Substitutions in a nanobody against a syntaxin N-terminal domain protein

The target is a Syntaxin 6/10/61 N-terminal domain-containing protein from Collembola: MSLDDPFIVVKDEVCKALGRTRELFQHWSENCQGSNEVSEWVASQLRNGLRSLEWDLDDLEATLAIAKRQGLRDNKEISSRLNFIIKTRQEIQISIILWRNWEIKR

The starting nanobody, numbered sequentially along its chain: QVQLQESGGGLVQAGGSLRLSCAASAALSSIKTMGWYRQAPGKERAAAAAAYGDVPLGAADSVKGRFTISRDNAKNTVYLQMNSLKPEDTAVYYCAARLWGFDAEEYWGQGTQVTVSS

Modelled complex:
């Protein structure tokens, strides 16, 4: 019925994926920063999760651009939705930098 | 690993309609996003329409109201219905997909030519 709001659908999946990525990042940062097969696998899963999140956030921005053009949401709602996207990108940026530094050293 | 195959392109008069098909080698339930992209001569590839799961994300302004994305899960096929076609819609049309889970790959079809004559 009210499944016409793609922002909500994508955001729900972003939140789920973010939770899984946070757990993986914690395990990686605490347990698997060495250079062995288990560390390589965990790092690979983390890279894939972060890249998947970046794509989902791009999709989320696309839904917002379309909603803005179509006049579907007032300016306060648009700003609130954009703030969620910005904060989420900021959160994962630290993880991305740390993963890239690990990849270089290995 | 997913293979995508577009079909349904061709030559059509302005004002006409075409339906493009994108057959996937995997169940559509495994596909997180499916999009249609197009590349006109001398231009960069641009998004035309996309869906996230079963939910259409929308279509580009240049095709707003004329293009509709849909799917048939039983046939593992995604469609792009193109109505009121204009000569500027002439392009190679591609489908692309990303899978659920932590798959870091984007899968692309080979493209299908759409030519709209005046």

Every structure and outcome here comes from computation, and no affinity has been measured.

1. What happens when the binder takes K32H in CDR1, L57W in CDR2 and R98M in CDR3? Result: It is predicted to bind more weakly, and the starting design stays the parent. In that parent, K32 bonds to target S52 and D56, L57 rests against target D59 and T63, and R98 lies on target W55 while pairing with D59. The variant cannot be placed reliably. Losing positive charge beside these aspartates may hurt, but no substitution is tested alone.

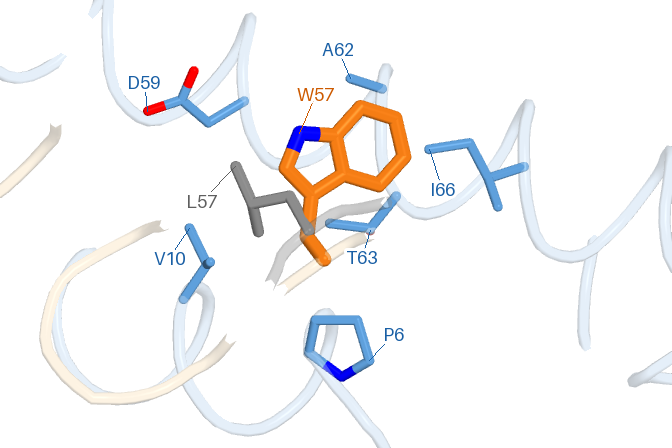
L57W is overlaid on the parent's pose near target D59, A62 and T63, with the old side chain gray, the new one orange and target residues blue. Only one of the repeated predictions is pictured each time, with dashes for its possible hydrogen bonds; the text counts only contacts that most of the models share.

2. How does the parent respond to M34V in CDR1 and P56T in CDR2? Result: The modelled interaction gets stronger, and both are kept. Binder residue 34 has no consistent contact before or after, and residue 56 only grazes target P6 either way, so the contacts leave the gain unexplained.

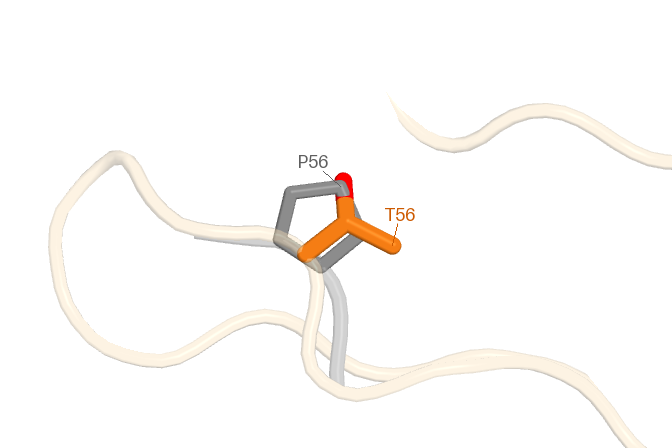
P56T is shown with no target residue close enough to draw.

3. What comes of Y52D and D54Q, both in CDR2? Result: The pair is predicted to destabilize the complex greatly and is dropped. Binder Y52 had lain against target V10, E13 and D56, hydrogen-bonding to D56, while D54 had no regular partner. No dependable pose emerges, plausibly because the new aspartate faces an acidic patch.

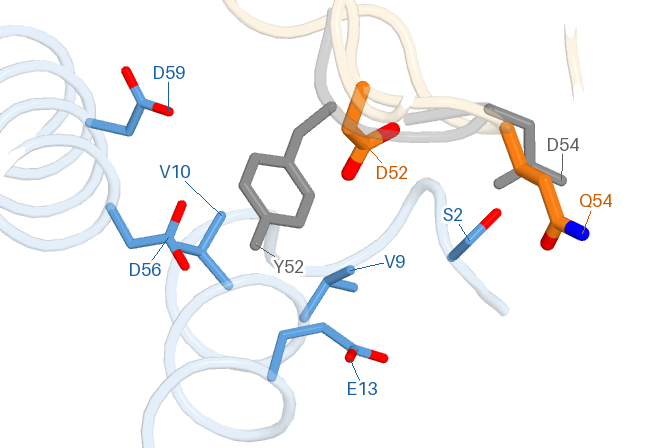
Y52D and D54Q are overlaid on the parent's pose near target V10, E13, D56 and D59.

4. What does R98V do on its own? Result: The variant is predicted to bind far more weakly, so the parent stands. Its position on the target is uncertain. Short, neutral valine probably cannot replace arginine's packing against target W55, and it cannot form the salt bridge to D59.

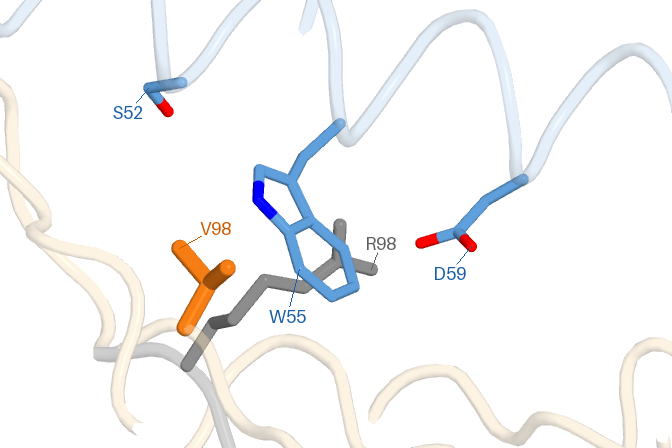
R98V is shown with target S52, W55 and D59.

5. And G101A, which adds a methyl group in CDR3? Result: The modelled interaction gets much weaker, and glycine stays. Binder G101 only brushes target S52, and the variant has no trustworthy pose. The loop may need a backbone shape that glycine permits, or may lack room for a side chain.

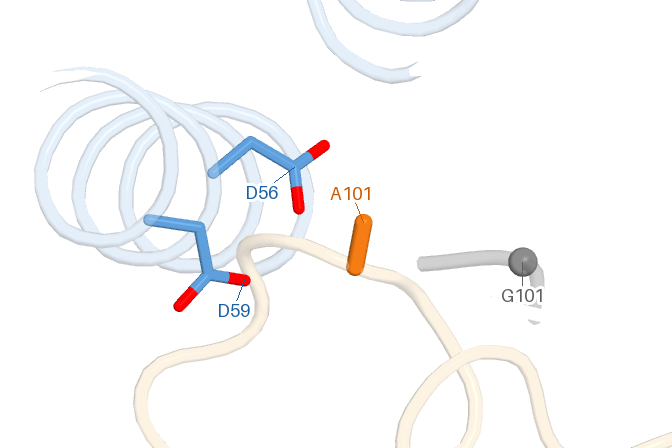
G101A is overlaid on the parent's pose near target D56 and D59.

6. What follows from T33S in CDR1 together with Y52R? Result: This design is predicted to bind more tightly and becomes the parent. Binder R52 keeps tyrosine's contact with target V10 and forms salt bridges with E13, D56 and D59, while residue 33 still just skims D59. Matching that acidic cluster is the likely benefit, though the substitutions are not separated. Elsewhere, binder F102 gains target Q45, and R98 loses its salt bridge to D59.

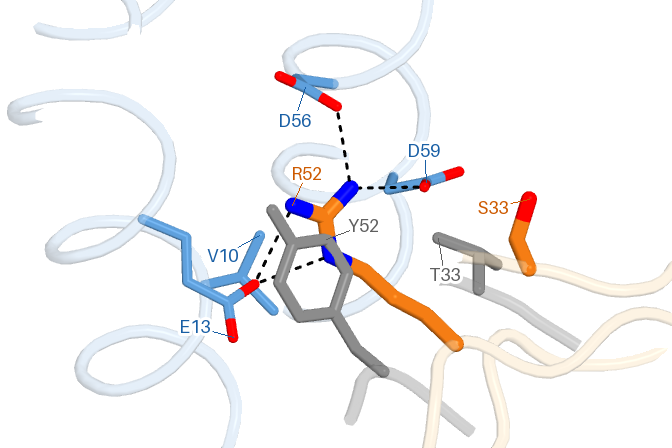
Y52R and T33S are shown with target V10, E13, D56 and D59.

7. How do L28I, G58M and W100Y, one in each CDR, fare together? Result: They are predicted to stabilize the complex, and all are carried forward. Binder Y100 lies against target E13 as tryptophan did, but adds a hydrogen bond. Binder M58 lightly meets target I66, V55 gains target V10, and I28 makes no lasting contact. The hydrogen bond may help, but the credit cannot be divided.

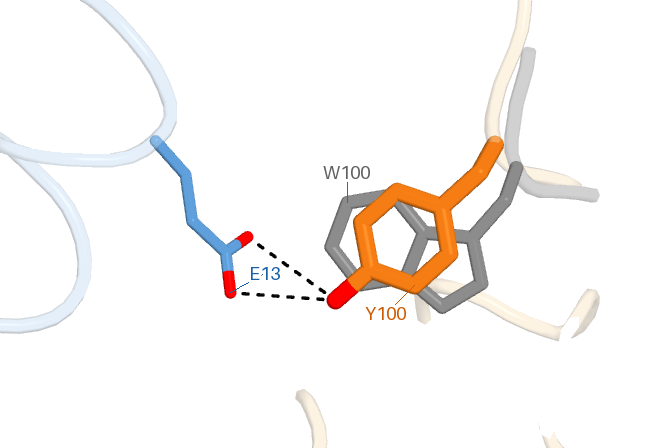
W100Y is shown beside target E13.

8. What if R52Y is combined with A104G in CDR3? Result: The modelled interaction gets weaker, and neither is retained. Tyrosine trades arginine's salt bridges for packing and a hydrogen bond to target D56. Glycine makes a backbone hydrogen bond to target R51 but gives up alanine's packing against N48 and R51. Binder Y100 also loses its bond to target E13. Restored salt bridges, from binder R98 to target D59 and binder D61 to target R69, apparently do not compensate.

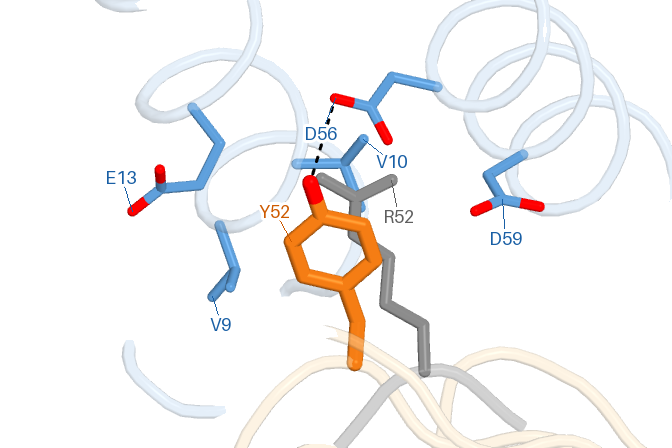
R52Y is shown with target V10, E13, D56 and D59.

9. What is the effect of R98I with F102L, both in CDR3? Result: Binding is predicted to be far weaker, and the parent is unchanged. Binder R98 had covered target W55, and F102 had nestled among target R20, L24, Q45 and G49. The variant finds no reliable placement. Smaller aliphatic side chains may cover these surfaces poorly, though the change at 98 could be enough by itself.

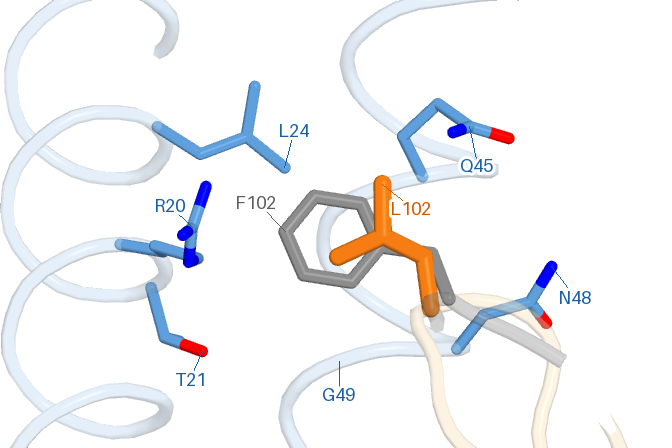
F102L is overlaid on the parent's pose among target R20, L24, Q45, N48 and G49.

10. Further along CDR3, what do D103F and A104T bring? Result: They are predicted to destabilize the complex severely and are discarded. Binder D103 had sat at the fringe of target N48, S52 and W55, with A104 against N48 and R51. Added bulk may crowd this helix, but the pose is too uncertain to tell.

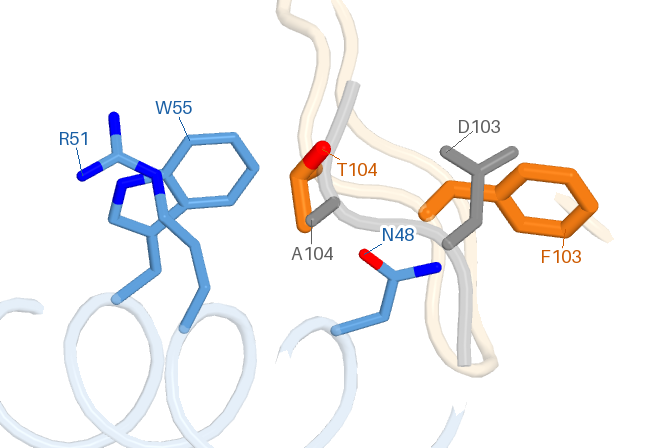
A104T and D103F are shown with target N48, R51 and W55.

11. What about R52K, exchanging one basic residue for another? Result: The lysine variant is predicted to bind much more weakly, so arginine remains. No convincing pose is found, which suggests that charge alone is insufficient. Arginine's broad guanidinium group can span target E13, D56 and D59, and tyrosine at least offered a broad surface with a hydrogen bond. Lysine's compact tip may manage neither arrangement.

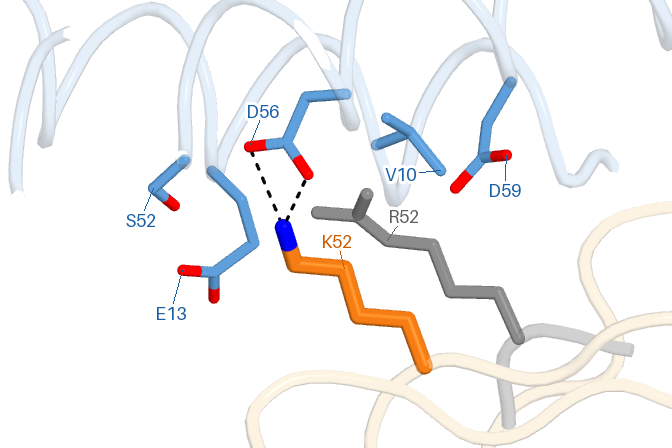
R52K is shown with target V10, E13, D56 and D59.

12. Where does F102Y leave the design? Result: The modelled interaction is essentially unchanged, and the parent keeps phenylalanine. Tyrosine preserves the packing against target L24, Q45 and G49 and the backbone hydrogen bond to N48, though contact with R20 lapses. The site seems to accept either ring, with no net benefit from the hydroxyl.

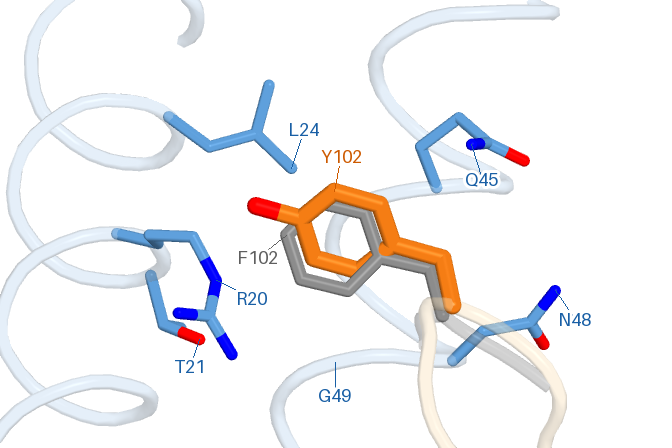
F102Y is shown among target R20, L24, Q45, N48 and G49.

13. How does the complex take S33Y with Y100D? Result: The modelled interaction becomes far weaker, and both are left behind. The variant has no settled pose. Aspartate would replace binder Y100's packing and hydrogen bond with a like charge beside target E13, and a large ring at 33 might crowd target D59. Either could be responsible.

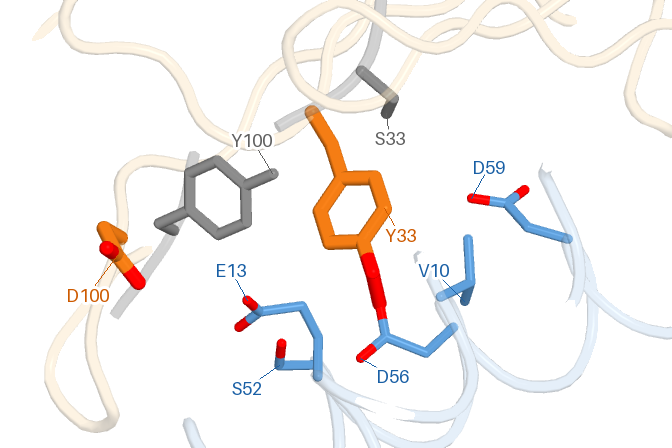
S33Y and Y100D are shown with target E13, D56 and D59.

14. What do R52L and Y100W do together? Result: This design is predicted to bind far more weakly and is set aside. The binder shifts, with L52 meeting target L3, P6 and V10, and W100 meeting target M1, V9 and E13. Residue 52's salt bridges disappear, as does the hydrogen bond from binder K32 to target S52. The new, largely hydrophobic contacts seem a poor exchange for those polar anchors.

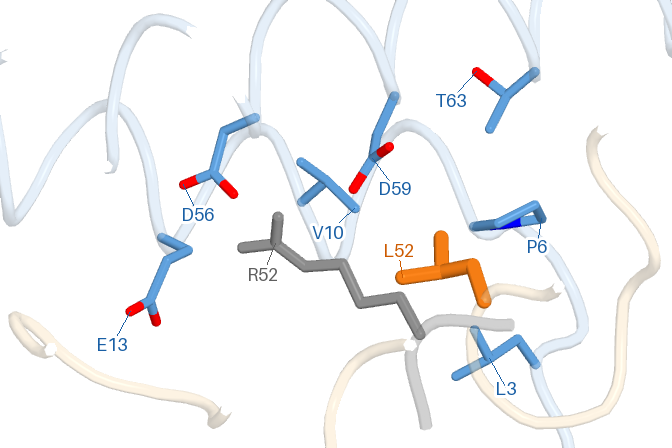
R52L is shown with target L3, P6, V10, E13, D56 and D59.

15. What happens with D103N alone? Result: It is predicted to stabilize the complex and joins the parent. Like aspartate, asparagine only skirts target N48, S52 and W55, so the contacts offer no explanation. Removing a negative charge from a binder facing an acidic surface is one possible reason.

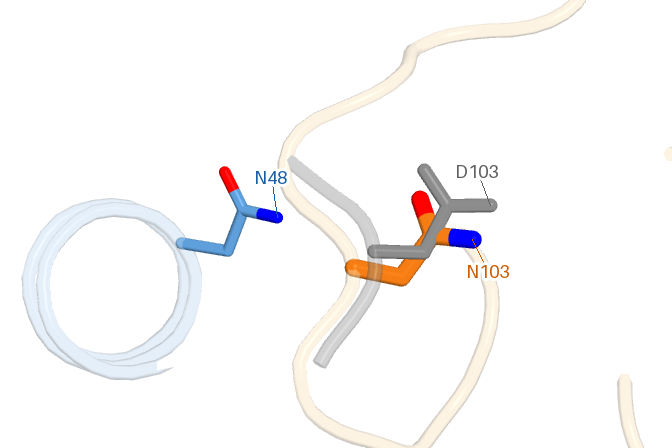
D103N is shown beside target N48.

16. How do L57V and R98K compare with the parent? Result: The modelled interaction gets much weaker, so neither is adopted. Binder residue 57 leaves target D59 and A62 for V10, which binder V55 no longer reaches. Lysine still meets target W55, but lacks arginine's flat group for lying against a ring. Either change could account for the loss.

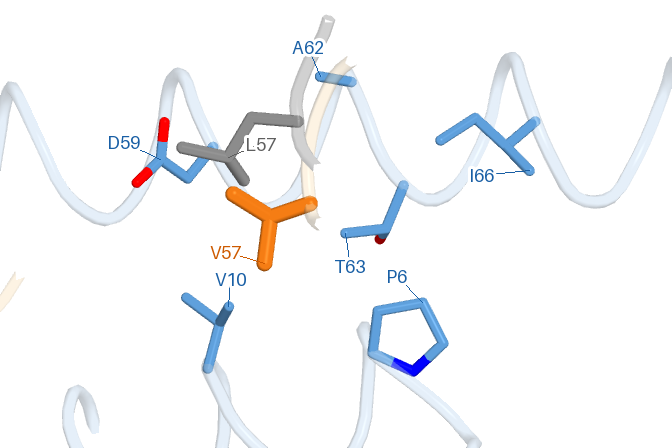
L57V is shown with target V10, D59 and A62.

17. What results from the charge reversals D54K and R98E? Result: They are predicted to destabilize the complex greatly, and the parent holds. Binder D54 had no persistent contact, whereas R98 lay against target W55. The variant cannot be positioned with confidence. Glutamate probably suits neither that ring nor nearby target D59, although D54K is not tested separately.

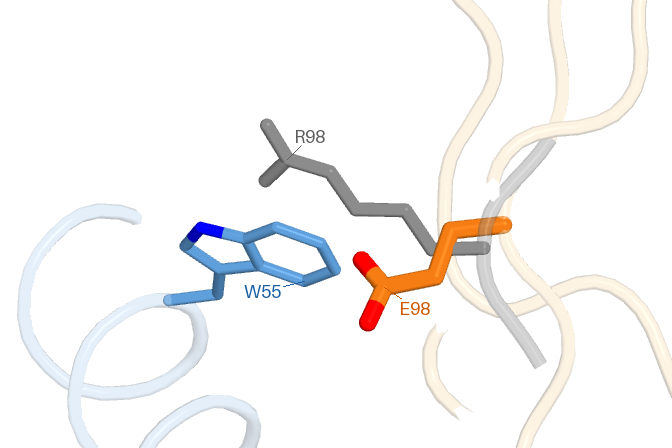
R98E is shown beside target W55.

The best design overall comes from round 15 and is predicted to bind far more tightly than the start, with a confidently modelled interface. It carries L28I, T33S, M34V, Y52R, P56T, G58M, W100Y and D103N.

Its sequence is: QVQLQESGGGLVQAGGSLRLSCAASAAISSIKSVGWYRQAPGKERAAAAAARGDVTLMAADSVKGRFTISRDNAKNTVYLQMNSLKPEDTAVYYCAARLYGFNAEEYWGQGTQVTVSS

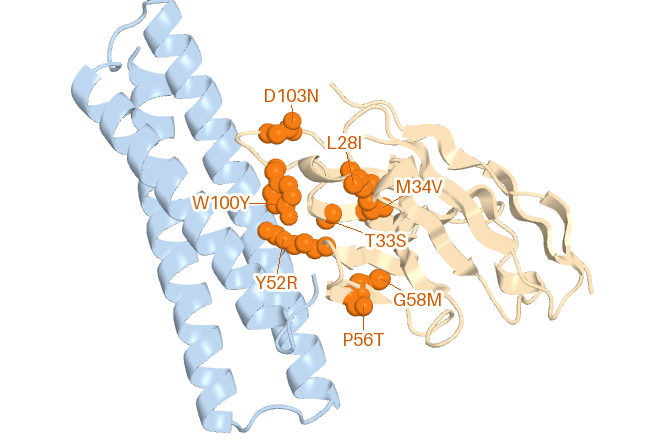
The final complex shows the target in pale blue and the binder in pale orange, with side chains that differ from the start as orange spheres.

What does this target want? The predictions favor a binder that answers the acidic helical face formed by target E13, D56 and D59. Arginine at binder 52 bridges that cluster, lysine at 32 bonds to target S52 and D56, and tyrosine at 100 bonds to E13. Around this polar centre, the favored design sets binder R98 against target W55, V55 against target P6, V9 and V10, and L57 against target D59 and A62. An aromatic ring at binder 102 fits by target L24, Q45 and G49, accompanied by glycine at 101, neutral asparagine at 103 and alanine at 104.

The predictions disfavor replacing either arginine, even with lysine, and adding a side chain at 101. With less certainty, since these changes come in pairs, they also disfavor acidic residues at 52, 98 or 100 and added bulk at 33, 103 or 104.